# An antibody Fv against a DUF1540 protein

The starting design was an antibody Fv set against a loop-rich face of a DUF1540 domain-containing protein from Eubacteriales.

Starting design: VH: QVQLVQSGAEVKKPGASVKVSCKASGYGATDGVTHWVRQAPGQGLEWMGYIISYNGRTKYAQNFQDRVTMTRDTSISTAYMELSRLRSDDTAVYYCARDDGGLGPNILVYWGQGTTVTVSS VL: DIVMSQSPSSLSASVGDRVTITCKSSQSLYYEDKDKYALAWYQQKPGKSPKLLIYWASTLQSGVPDRFSGSGSGTDFTLTISSLQPEDFATYYCQQNFSDATFGQGTKLEIK

Target: MTYLSCDVMNCINNKDRYCCRPDIQVSGRSANDPRQTSCASFSDATDSAQNAVGTVLPNTSLEIYCEAENCKYNHEERCSAEHINIDAESEIPHSQSYTQCGTFESK

The predicted pose of the binder on its target:
Amino acid sequence: MTYLSCDVMNCINNKDRYCCRPDIQVSGRSANDPRQTSCASFSDATDSAQNAVGTVLPNTSLEIYCEAENCKYNHEERCSAEHINIDAESEIPHSQSYTQCGTFESK
Amino acid sequence: QVQLVQSGAEVKKPGASVKVSCKASGYGATDGVTHWVRQAPGQGLEWMGYIISYNGRTKYAQNFQDRVTMTRDTSISTAYMELSRLRSDDTAVYYCARDDGGLGPNILVYWGQGTTVTVSS
Amino acid sequence: DIVMSQSPSSLSASVGDRVTITCKSSQSLYYEDKDKYALAWYQQKPGKSPKLLIYWASTLQSGVPDRFSGSGSGTDFTLTISSLQPEDFATYYCQQNFSDATFGQGTKLEIK
Repeated sequence: MTYLSCDVMNCINNKDRYCCRPDIQVSGRSANDPRQTSCASFSDATDSAQNAVGTVLPNTSLEIYCEAENCKYNHEERCSAEHINIDAESEIPHSQSYTQCGTFESK
Repeated sequence: QVQLVQSGAEVKKPGASVKVSCKASGYGATDGVTHWVRQAPGQGLEWMGYIISYNGRTKYAQNFQDRVTMTRDTSISTAYMELSRLRSDDTAVYYCARDDGGLGPNILVYWGQGTTVTVSS
Repeated sequence: DIVMSQSPSSLSASVGDRVTITCKSSQSLYYEDKDKYALAWYQQKPGKSPKLLIYWASTLQSGVPDRFSGSGSGTDFTLTISSLQPEDFATYYCQQNFSDATFGQGTKLEIK
């Protein structure tokens, strides 16, 4: 279990900079830099015609699955960091390709 | 299309600092990643680092880590590169360049006109 | 750190010639998530800013003439100009975007 903060404010799963999912997937198998990773669990809030169900609570820690094999925190496709931050490169990322794991460090 | 306009030429003494600006205009000017690349006279291109406009995160090339500071002011769509403790071999043209993540990270699509910095005693 | 080496350092050619410039990296630039190589080519004319020609080794940037092409894999890459034009007098740089943005030392192309 890893503490997660998320700055991707337009993700449907984001609530007060926490994630409402029990887990996320970080992509970027060939990544050597945070910008080459992304949150594959991102969902753009432009699908927000659906109301959030009021019983979904944000998680402060969750399971992080990670494809980025060159990250020093990656152990058997799971994150071993105590804390990670999911970040964005733009004010309103329109797809997962504009998200990143800001905590990524290459081996 | 993003257009990048840099500040004018600078002449400095050894030991001084220089701060070069790069103002972006056009569609998407408030987003993206601004890189700084320099070119000494008759030499090749040397990458110095980048700053992400949205969150201010930076990555510096190891050779510049202790002397460079990159900042931005999103209200005027402007990135800055400051190089301190100047030496004569810092004489170069300093370029800003932009990637917006659309083609892929670290692919330098748009370039400023360059800023000549001359360091002489 | 990834080291980029270009050859030749300079060359002279005539209008209409086929020209090739090579670039070697110190490690593979293969980017599995894209199934592509993280290599770009830039043209720089005297007194001007660099201009992106090719990215992901072989994808031509919008507005670049189709006489320019890129090829290669692994650590070995080639920029080709199929029929050299007078406006192609410039210095050409390769650049890896695999981990950051390091450049080769450049190849100066002179038109006879």

With each chain numbered sequentially, heavy V33, Y50 and P105 surrounded the target's helical R35, which formed a salt bridge with heavy D99. Heavy Y54 lay along target A88 to E91, while the light chain met target G28 to S30, N32 and Q36. Every structure here was predicted, and every effect came from comparing computed interfaces rather than from measurement.

## Around target R35 and the G28 loop

The first candidate carried heavy V33R, replacing a CDR-H1 valine that rested against target R35. It was predicted to weaken binding. No reliable pose emerged, but a long, positive side chain may have crowded and repelled the target's arginine.

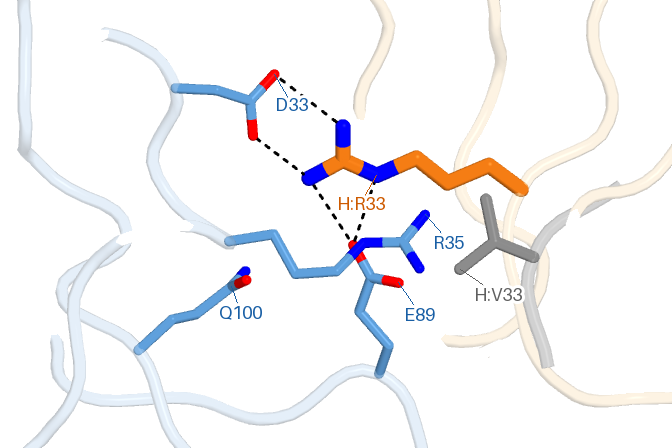
Heavy V33R, with the old side chain in gray, the new one in orange, and target D33, R35, E89 and Q100 in blue. The close-ups each come from a single predicted structure, whose polar contacts are dashed; some don't hold up in repeat predictions, and the text doesn't count them.

Light D33L replaced a CDR-L1 aspartate that lay against target G28 and R29 and hydrogen-bonded to their backbone. The calculation disfavored it and left the pose uncertain. Leucine's side chain cannot make such bonds, which was the likely cost.

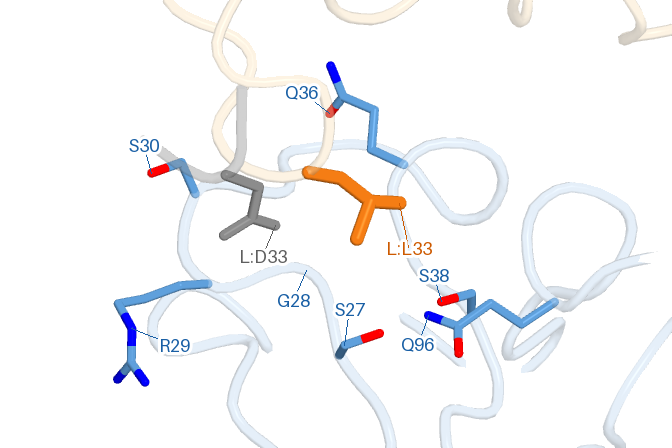
Light D33L beside target G28, R29 and S30.

Heavy Y50Q exchanged the CDR-H2 tyrosine flanking target R35 for glutamine. This substitution was predicted to be damaging. The complex could not be modelled with confidence, though an aromatic ring plausibly supported arginine better than a flexible amide.

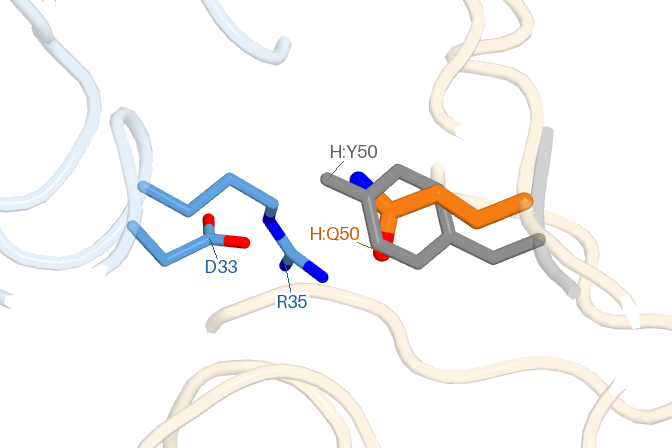
Heavy Y50Q with target D33 and R35.

Heavy V33E put an acid in place of the valine touching target R35. Predicted binding weakened, and the starting design remained the parent sequence. Without a trustworthy pose, there were no contacts to explain why.

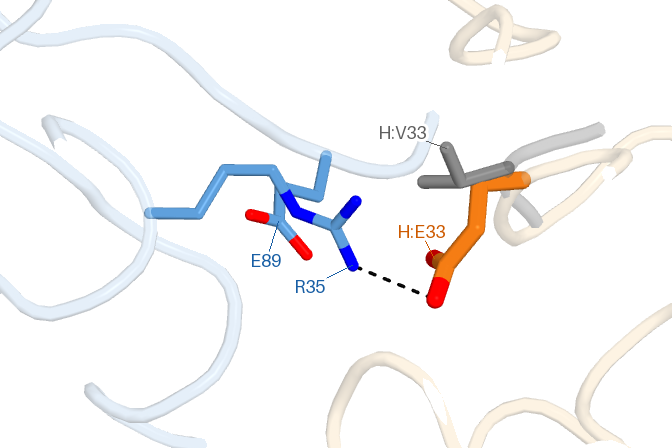
Heavy V33E with target R35 and E89.

## The CDR3 loops

Light D100F changed a CDR-L3 aspartate that had no consistent contact with the target. It was predicted to strengthen binding greatly, and this candidate became the parent sequence. The phenylalanine settled against target D33. Among other shifts, heavy N106 gained a hydrogen bond to that residue, while heavy K59 traded its salt bridge with it for contact with target P34. Adding packing surface while removing a negative charge near a target acid probably accounted for the gain.

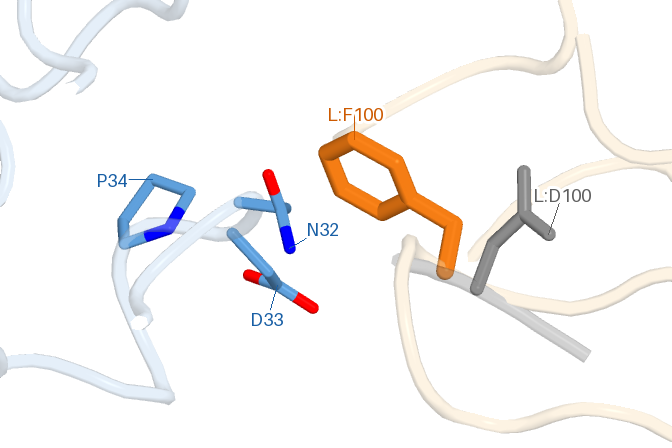
Light D100F with target N32, D33 and P34.

In CDR-H3, heavy G102D gave a side chain to a glycine that only grazed target Y98. The calculation favored it, and it joined the parent sequence. Both the backbone and the side chain now hydrogen-bonded to target Y98, suggesting that the loop had acquired a polar anchor.

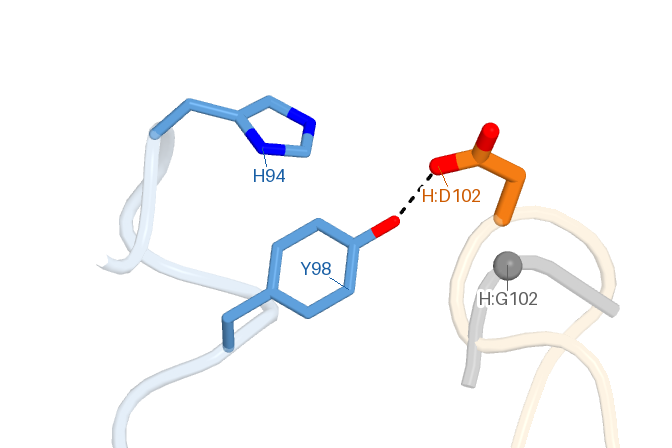
Heavy G102D with target H94 and Y98.

## The CDR1 loops

Heavy V33W placed a bulky aromatic where valine met target R35. It was predicted to be severely damaging. The tryptophan reached target R35 and Q100, but the pose shifted: heavy Y54 and N55 picked up target D7, while heavy Y50 lost target D33 and heavy D31 lost target S90. The ring apparently needed more room than the site offered.

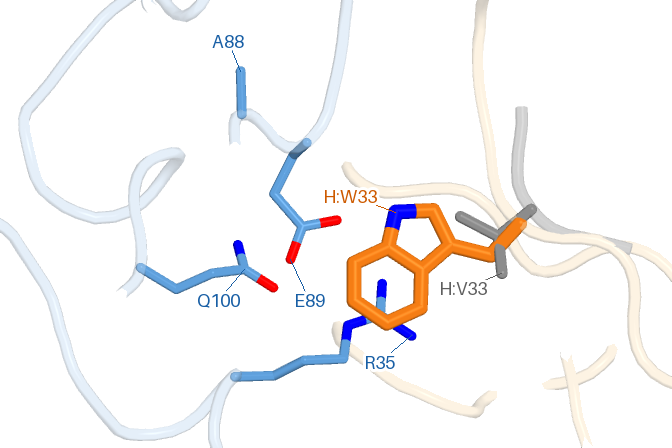
Heavy V33W near target R35, A88, E89 and Q100, with the old binder laid onto the new pose.

Light D33L was then made in the current parent sequence, where the aspartate touched target G28 and R29 and bonded to the backbone of target R29 and S30. The calculation strongly disfavored it, and no dependable pose resulted. Those hydrogen bonds seemed to outweigh any repulsion between the aspartate and nearby target E67.

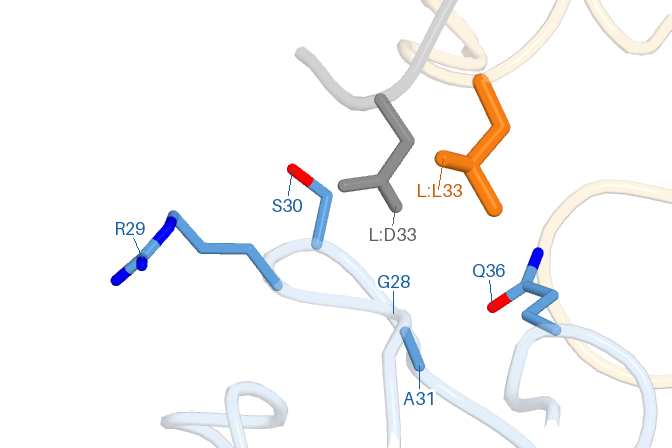
Light D33L with target G28, R29, S30, A31 and Q36.

## Along target N32 to Q36

Light F98L altered a CDR-L3 residue whose backbone hydrogen-bonded to target N32 and Q36. It was predicted to be tolerated, and the parent sequence stayed as it was. Both bonds survived, and heavy R57 gained one to target N85. A contact made through the backbone presumably had little need of the ring.

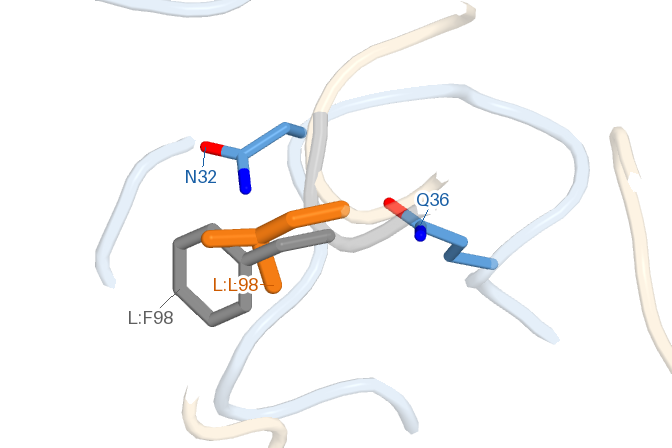
Light F98L with target N32 and Q36.

Heavy N106F replaced a CDR-H3 asparagine that hydrogen-bonded to target R35. Predicted to be advantageous, it was carried forward. The phenylalanine gave up that bond and leaned on target D33, which also regained its salt bridge with heavy K59. The packing and the restored charge pair probably more than repaid the loss.

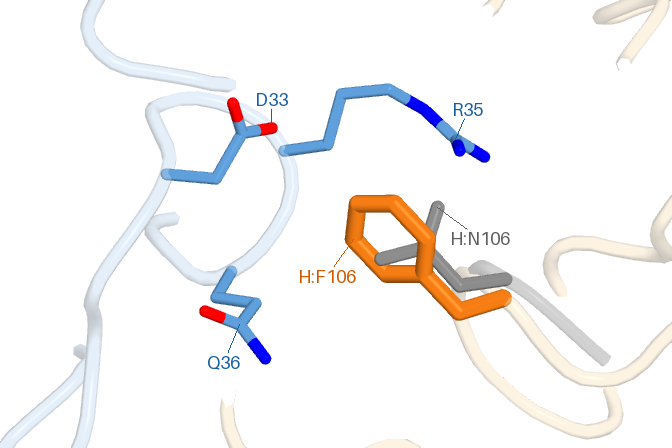
Heavy N106F with target D33, R35 and Q36.

Heavy V33E was made in this updated parent sequence, where the valine still sat against target R35. It was predicted to weaken binding sharply. The glutamate formed a salt bridge with target R35, and heavy N55 bonded to the backbone of target A88. However, the new acid lay close to target E89, and heavy K59 lost its salt bridge. Repulsion and the cost of burying a charge may have dominated. Together with arginine and tryptophan, glutamate pointed to a site suited to something small and uncharged.

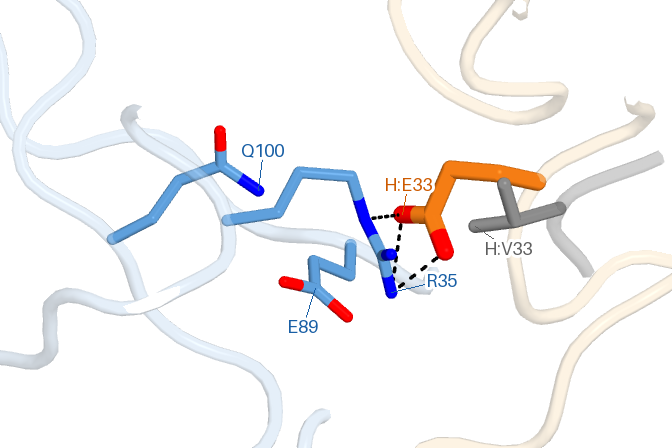
Heavy V33E with target R35, E89 and Q100.

## The flanks of the interface

Light Y31F removed the hydroxyl from a CDR-L1 tyrosine lying against target S30 and Q36. Predicted binding was essentially unchanged, and the substitution was not kept. Phenylalanine preserved both contacts, so the hydroxyl appeared dispensable.

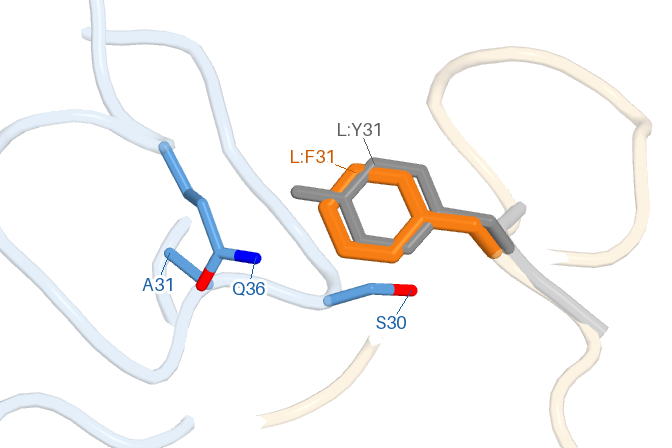
Light Y31F with target S30, A31 and Q36.

Light Y31N swapped the same ring, beside target S30 and Q36, for a short amide. The calculation was indifferent, and the parent sequence kept its tyrosine. Asparagine merely brushed target S30, implying that the ring's packing had contributed little.

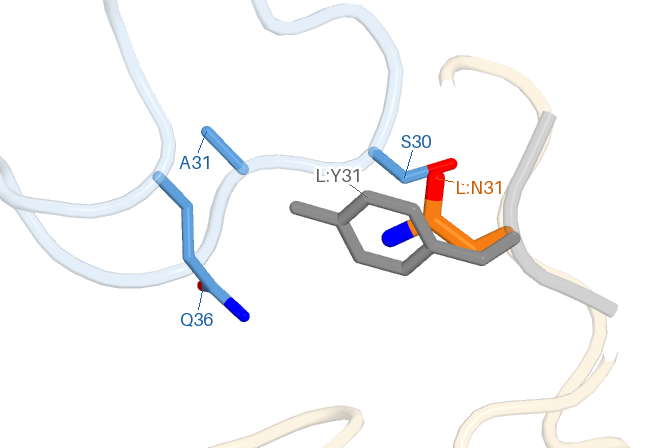
Light Y31N with target S30, A31 and Q36.

Heavy R57I replaced a CDR-H2 arginine that lay against target D87 in a salt bridge. It was predicted to be tolerated but was not adopted. Isoleucine scarcely reached the aspartate. The charge pair may have been worth little, as often happens when water competes for both partners.

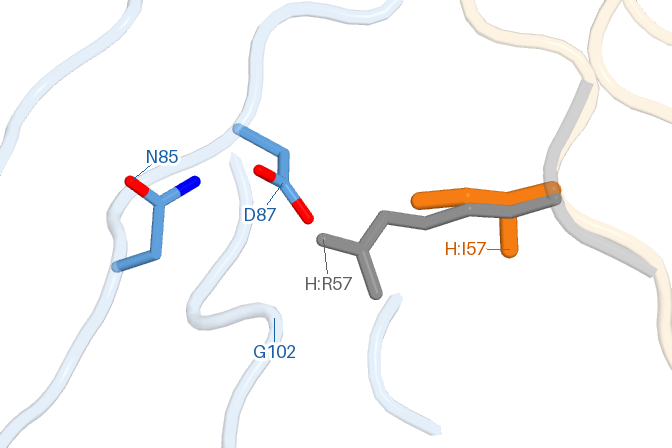
Heavy R57I with target N85, D87 and G102.

Light F98Y added a hydroxyl to the residue whose backbone held target N32 and Q36. The calculation neither favored nor disfavored it, and phenylalanine stayed. Both bonds persisted, as they had with leucine, again suggesting that the backbone did the work.

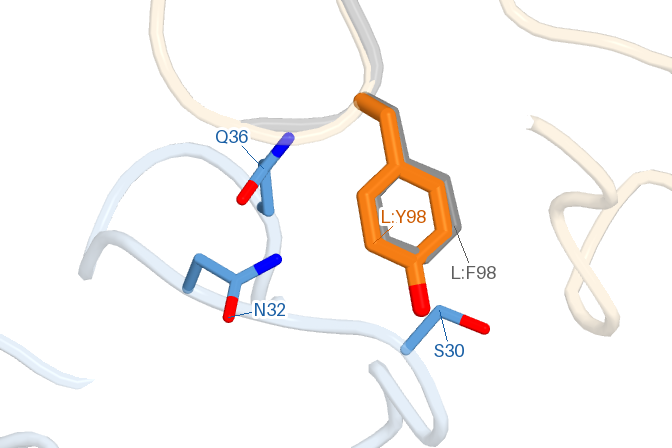
Light F98Y with target S30, N32 and Q36.

## The whole interface

The best candidate combined light D100F, heavy G102D and heavy N106F. Its interface was modelled with confidence, and it was predicted to bind far more strongly than the starting design.

Final design: VH: QVQLVQSGAEVKKPGASVKVSCKASGYGATDGVTHWVRQAPGQGLEWMGYIISYNGRTKYAQNFQDRVTMTRDTSISTAYMELSRLRSDDTAVYYCARDDGDLGPFILVYWGQGTTVTVSS VL: DIVMSQSPSSLSASVGDRVTITCKSSQSLYYEDKDKYALAWYQQKPGKSPKLLIYWASTLQSGVPDRFSGSGSGTDFTLTISSLQPEDFATYYCQQNFSFATFGQGTKLEIK

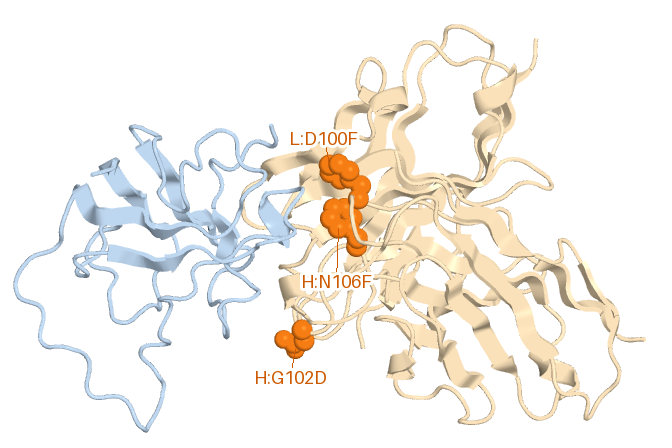
The final complex, with the target in pale blue, the binder in pale orange and the substituted side chains as orange spheres.

The predictions favored a binder that enclosed target R35 with a compact valine at heavy 33 and a tyrosine at heavy 50, alongside the salt bridge from heavy D99, which was never varied. They favored phenylalanines at light 100 and heavy 106, packed against target D33. They also favored aspartates where hydrogen bonds were available: at light 33, facing the backbone of target R29 and S30, and at heavy 102, which reached both target H94 and Y98 in the final design.

Light 31, light 98 and heavy 57 accepted the substitutions tried with little predicted effect. The changes to avoid, by these calculations, were bulk or either charge at heavy 33, loss of the ring at heavy 50, and a nonpolar side chain at light 33.